# Design review: a nanobody against an archaeal 5'-deoxynucleotidase

The target was an archaeal 5'-deoxynucleotidase, possibly a single domain of it: MPLLTNSYFIMREIAKFIYEVGSLKEIARSGWWLAGIKYPESVAEHSFRVIVIGYILAKLENVDLERVLGMCMLQDLCESRITDLNKVAQRYIDAKTVESKAFKELVKDLPEILKKEFLELFKEYSEQKSSEAILARDADLLENAFQAVEYLERGYKDAEDWITNIGKLLKSDSAKEIYNALLRVKPNEWWKGLKKIER

The starting nanobody, numbered sequentially along its chain, was: QVQLQESGGGLVQAGGSLRLSCAASGSLSSFVEIGWYRQAPGKQRELVAVINPVNIKYADSVKGRFTISRDNAKNTVYLQMDSLRPEDTAVYYCNAFPLRGRRKDYWGQGTQVTVSS

All structures and binding effects described here were computed, and none was measured.

## Step 1: R103H

The nanobody's CDR3 residue R103 formed a salt bridge with target E153 and a hydrogen bond to the backbone of target L183. With histidine there, the design ranked lower than the starting sequence, which remained the parent. The variant could not be placed reliably on the target, but histidine was probably too short and too weakly charged to replace arginine.

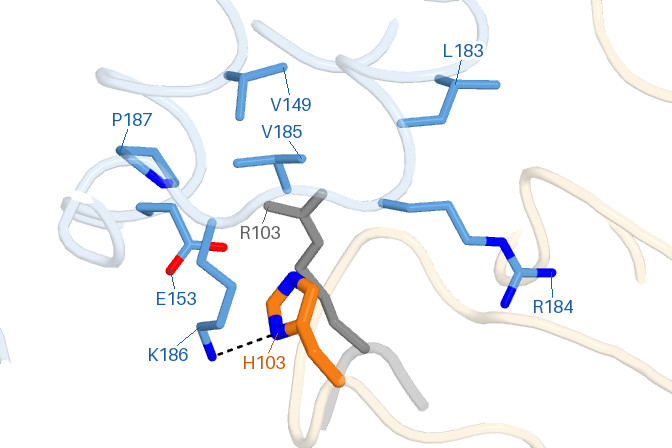
R103H near target E153 and L183, with the old side chain gray, the new one orange and target residues blue. Throughout, dashed lines are the polar contacts of just the one model drawn; only those that persist from model to model count as bonds in the text.

## Step 2: V54A

In CDR2, V54 rested against target G167, K176 and Y179. Alanine was predicted to bind far more tightly, and this variant became the parent sequence. A54 kept the same partners, while neighboring nanobody N55 gained contact with target K176 and a hydrogen bond to target N180. The smaller side chain likely let the loop settle closer to the helices.

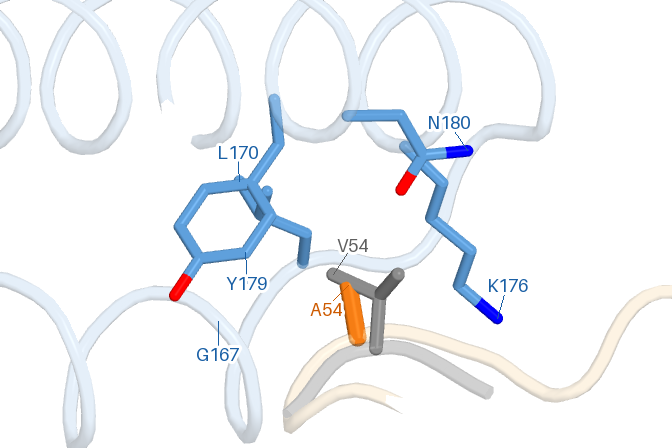
V54A among target G167, K176, Y179 and N180.

## Step 3: P53F

P53, also in CDR2, lay against target T164, G167 and Y179. Phenylalanine came out far behind in the prediction. It kept target T164 and G167, lost Y179 and reached K168, with which it also shared a backbone hydrogen bond. These new contacts apparently could not make up for proline's compact shape or its restraint on the loop.

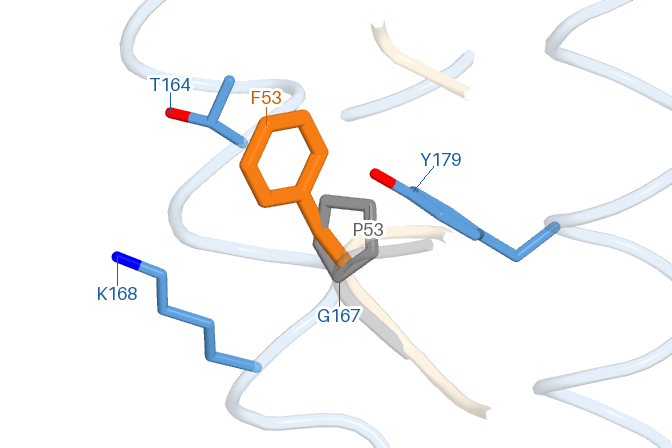
P53F beside target T164, G167, K168 and Y179.

## Step 4: D105P

CDR3 residue D105 made a salt bridge with target R184. The proline substitution ranked lower than the parent sequence. P105 had no stable contact with the target, and nanobody N55 lost its packing against target K176. Removing the negative charge opposite the arginine was the likeliest cost.

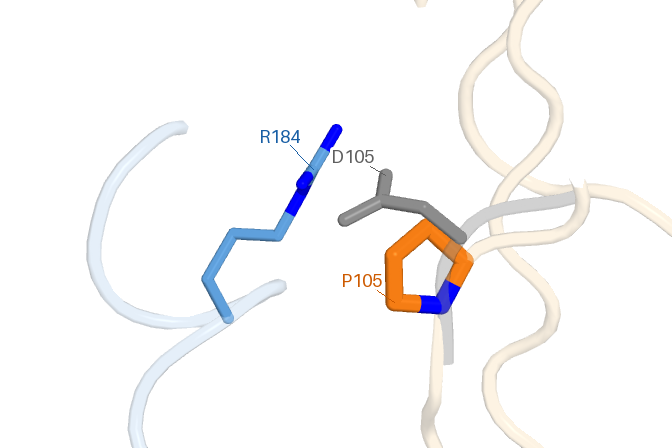
D105P shown with target R184.

## Step 5: D105T

Threonine was tried next in place of nanobody D105, the partner of target R184. This variant was predicted to bind more weakly. T105 only grazed the arginine, suggesting that a neutral hydroxyl could not stand in for the carboxylate.

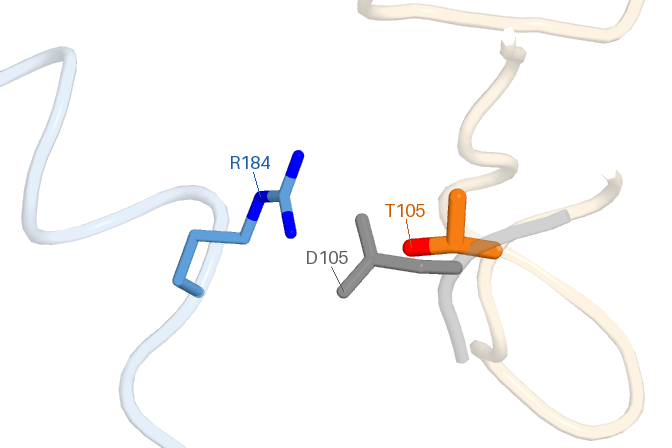
D105T shown with target R184.

## Step 6: V32W

V32 in CDR1 made a hydrophobic contact with target L183. Tryptophan ranked far lower. No dependable binding geometry emerged, so contacts could not explain the result, though the indole may have been too large for the space valine occupied.

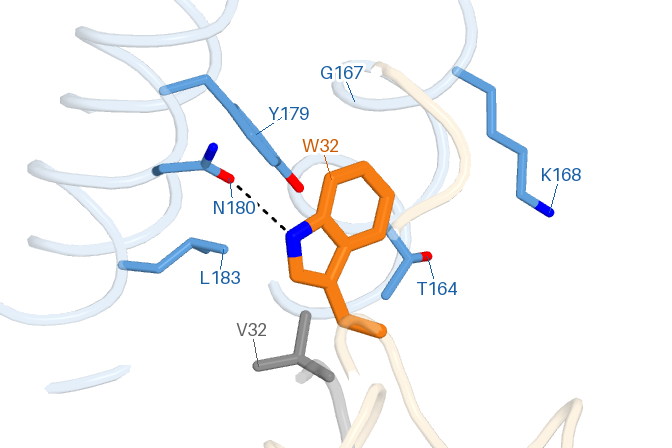
V32W near target Y179, N180 and L183.

## Step 7: F97L

The ring of CDR3 residue F97 leaned on target R184. Leucine came out ahead in the prediction and joined V54A in the parent sequence. L97 touched both L183 and R184 of the target. Nanobody E33 also gained contact with target L183, nanobody N95 hydrogen-bonded to target R184, and the backbone of nanobody R102 bonded to target K186, although nanobody R100 left target L152. A smaller hydrophobic side chain probably let the surrounding residues fit more closely.

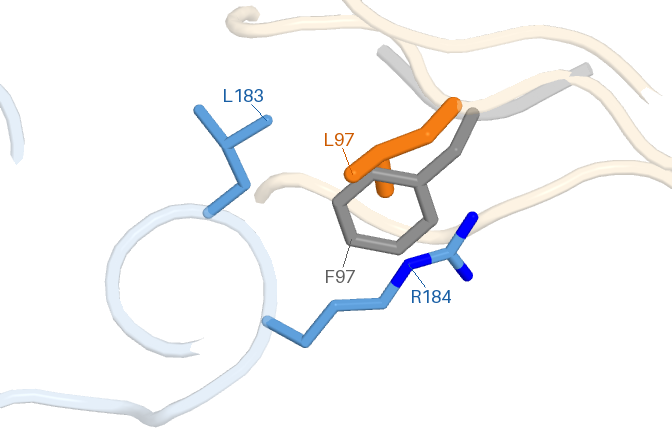
F97L beside target L183 and R184.

## Step 8: R100F

R100 in CDR3 lay along target K157 and E160, forming a salt bridge with the latter. Phenylalanine was predicted to bind worse. It touched target L152 and K157 but not E160, and nanobody R103 lost its hydrogen bond to the backbone of target V185 while drawing away from the like charge of target K186. The salt bridge seemed to be worth more than the hydrophobic contact that replaced it.

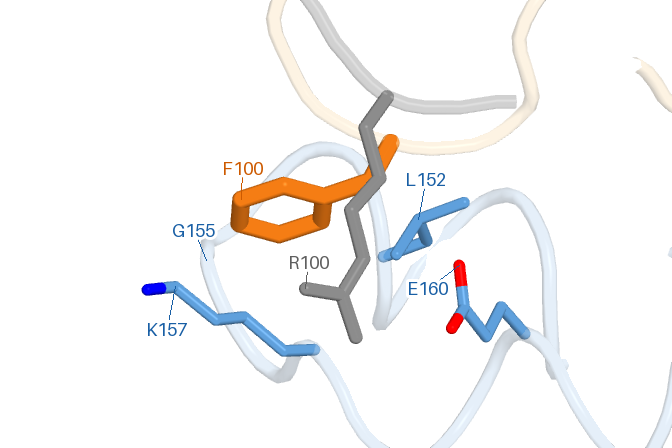
R100F near target L152, K157 and E160.

## Step 9: D105L

Leucine replaced nanobody D105, which still paired with target R184. The design fell far behind the parent sequence in the prediction. L105 scarcely reached the arginine. Nanobody P53 regained target Y179, but nanobody E33, N95 and R103 lost their respective contacts with target L183, R184 and V185. The aspartate may therefore have steadied a wider network than its own salt bridge.

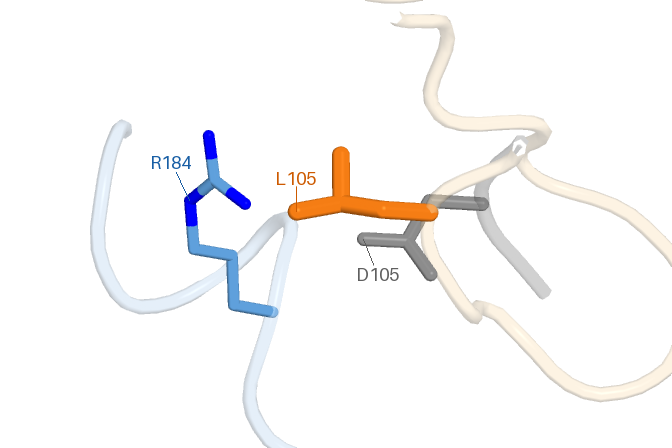
D105L shown with target R184.

## Step 10: K57Y

CDR2 residue K57 formed a salt bridge with target E177. With tyrosine, the nanobody ranked lower. Y57 merely brushed target N180, and a new contact between nanobody N52 and target Y179 apparently did not offset the lost charge pair.

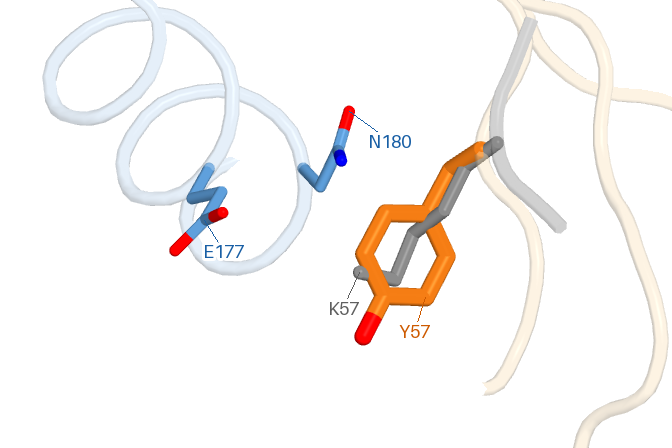
K57Y beside target E177 and N180.

## Step 11: A54H

A54 in CDR2 sat against target G167, K176 and Y179. Histidine was predicted to bind far more weakly. The modelled complex was too uncertain to read, but a ring plausibly crowded a spot where alanine had already ranked above valine.

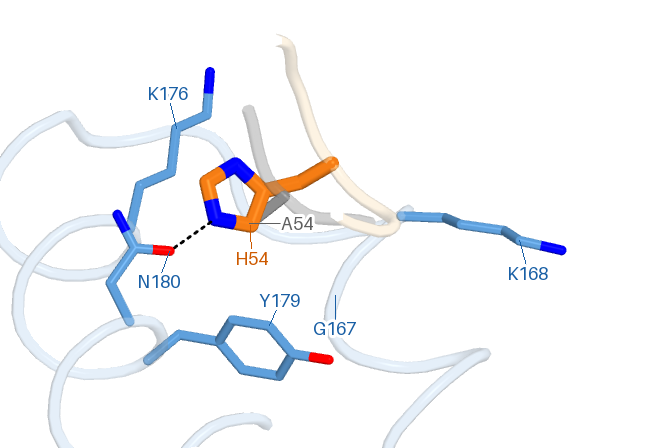
A54H among target G167, K176 and Y179.

## Step 12: D105G

This substitution removed the side chain of nanobody D105, which had paired with target R184. Glycine ranked far lower and made no lasting target contact. Nanobody R103 lost its bonds to target E153 and L183, and nanobody E33 also left L183, while nanobody R100 regained target L152. Added flexibility in CDR3 may have compounded the loss of charge.

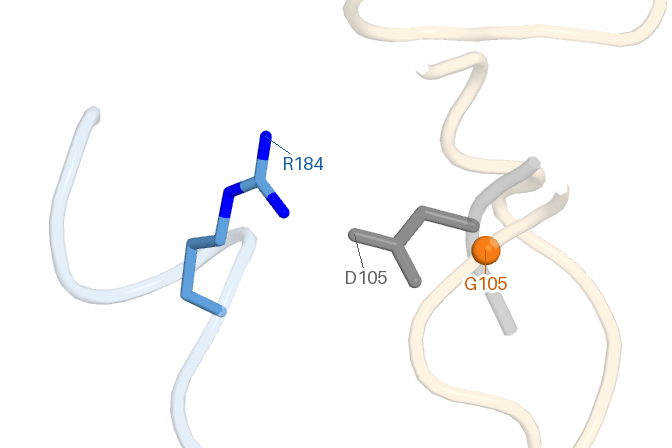
D105G shown with target R184.

## Step 13: L97E

L97 in CDR3 was in contact with target L183 and R184. Glutamate was predicted to bind far worse. It did form a salt bridge with R184, but the nanobody shifted, and its E33, K57 and N95 lost their respective contacts with target L183, E177 and R184. With nanobody E33 and D105 already pairing with that arginine, another acid probably added less than leucine's hydrophobic packing had.

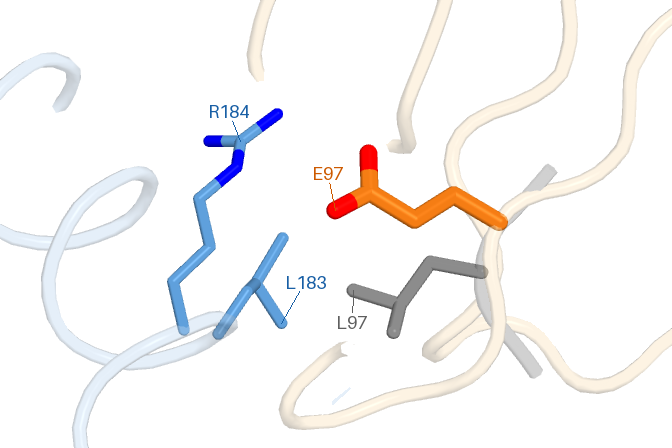
L97E beside target L183 and R184.

## Step 14: N95L

At the base of CDR3, N95 hydrogen-bonded to target R184. The leucine variant came out far behind in the prediction. L95 had no persistent target partner, and nanobody E33 and L99 lost their packing against target L183 and L152, respectively. Leucine's side chain cannot accept a hydrogen bond, which likely left the arginine less well held.

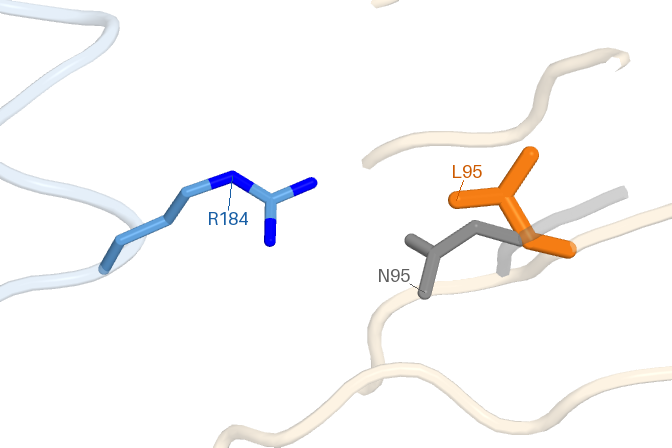
N95L shown with target R184.

## Step 15: A54L

Leucine was substituted for nanobody A54, which faced target G167, K176 and Y179. It ranked far lower, and the prediction gave no trustworthy placement. Together with valine and histidine, this pointed to a size limit at the position, whatever the polarity.

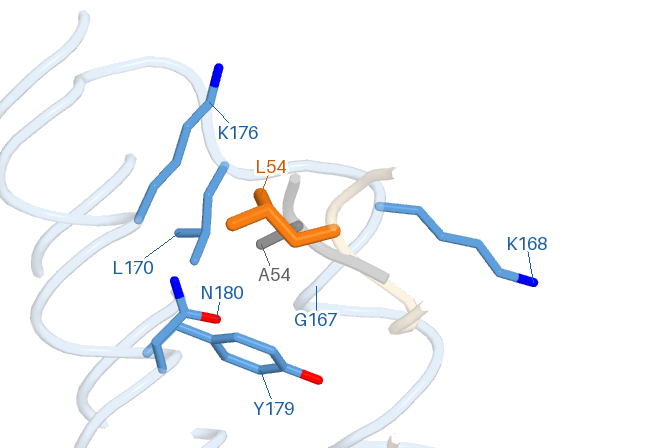
A54L among target G167, K176 and Y179.

## Step 16: N95K

Lysine took the place of nanobody N95, a hydrogen-bond partner of target R184. The design was predicted to bind more weakly. K95 put a positive charge beside the arginine, probably turning an attraction into a repulsion. Nanobody E33 also lost target L183, and nanobody R103 moved off target V185 and K186. The contacts did not explain why lysine cost less than leucine.

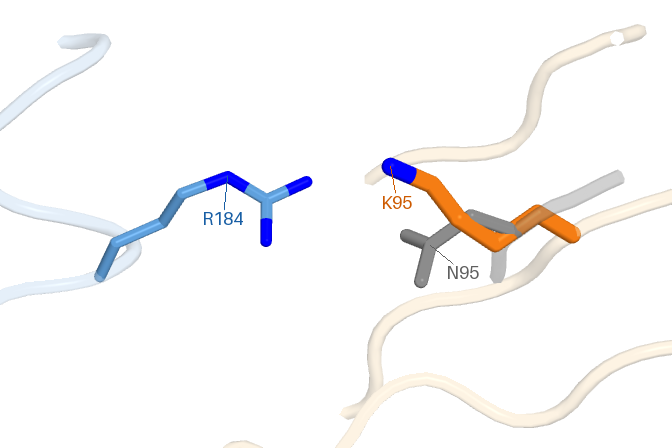
N95K shown with target R184.

## Step 17: N52Y

N52 in CDR2 hydrogen-bonded to target N180 and touched target L183. Tyrosine was predicted to bind far worse. Its contacts could not be assigned with confidence, but the large ring presumably could not reproduce the short amide's hydrogen bond in the same space.

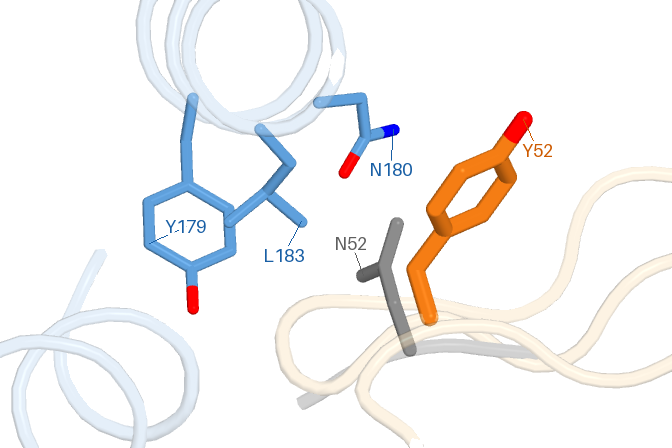
N52Y near target Y179, N180 and L183.

## Step 18: P53F

This CDR2 substitution was repeated in the parent sequence carrying F97L, where P53 touched target T164 and G167. It again ranked far lower. F53 added target K168, nanobody N52 reached target Y179, and nanobody R103 packed against target L152 and L183. However, nanobody L99 lost target L152 and I163, and nanobody R102 lost its backbone bond to target K186. Extra bulk in CDR2 seemed to disturb the seating of CDR3.

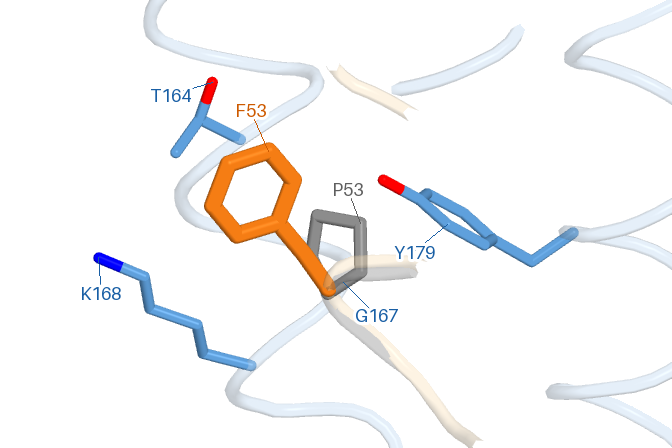
P53F beside target T164, G167 and K168.

## The best design and what the predictions favored

The best design carried V54A and F97L and ranked far higher than the start, with a moderately confident predicted interface.

Its sequence was: QVQLQESGGGLVQAGGSLRLSCAASGSLSSFVEIGWYRQAPGKQRELVAVINPANIKYADSVKGRFTISRDNAKNTVYLQMDSLRPEDTAVYYCNALPLRGRRKDYWGQGTQVTVSS

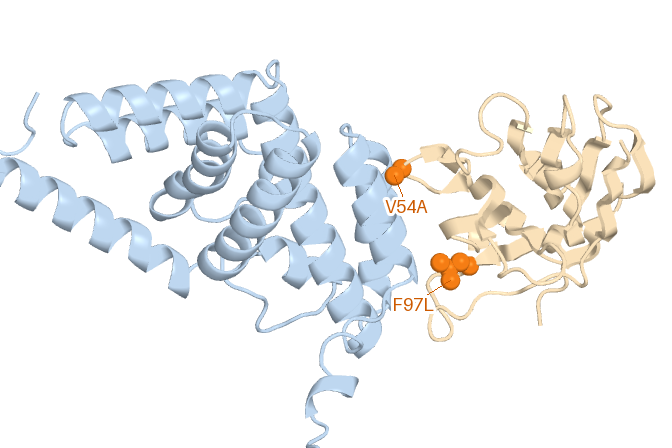
The whole final complex, with the target pale blue, the nanobody pale orange and the substituted side chains A54 and L97 as orange spheres.

The predictions favored a binder built around target L183 and R184. The arginine was held by acids at nanobody positions 33 and 105 and an amide at 95, and every replacement tried at 95 or 105 ranked lower. Target L183 suited modest hydrophobic side chains, nanobody V32 and L97, while nanobody L99 covered target L152 and I163. Positions 33 and 99 were never varied, so their roles rested on modelled contacts alone.

In CDR2, the predictions favored compact residues: N52 to bond with target N180, and P53 and A54 against the helical surface around target G167. They also favored positive charges at nanobody 57, 100 and 103, opposite target E177, E160 and E153, respectively. The changes to avoid were added bulk at nanobody 32 and 52 to 54, an acid at 97, a positive charge at 95, and trading an existing salt bridge for a neutral side chain.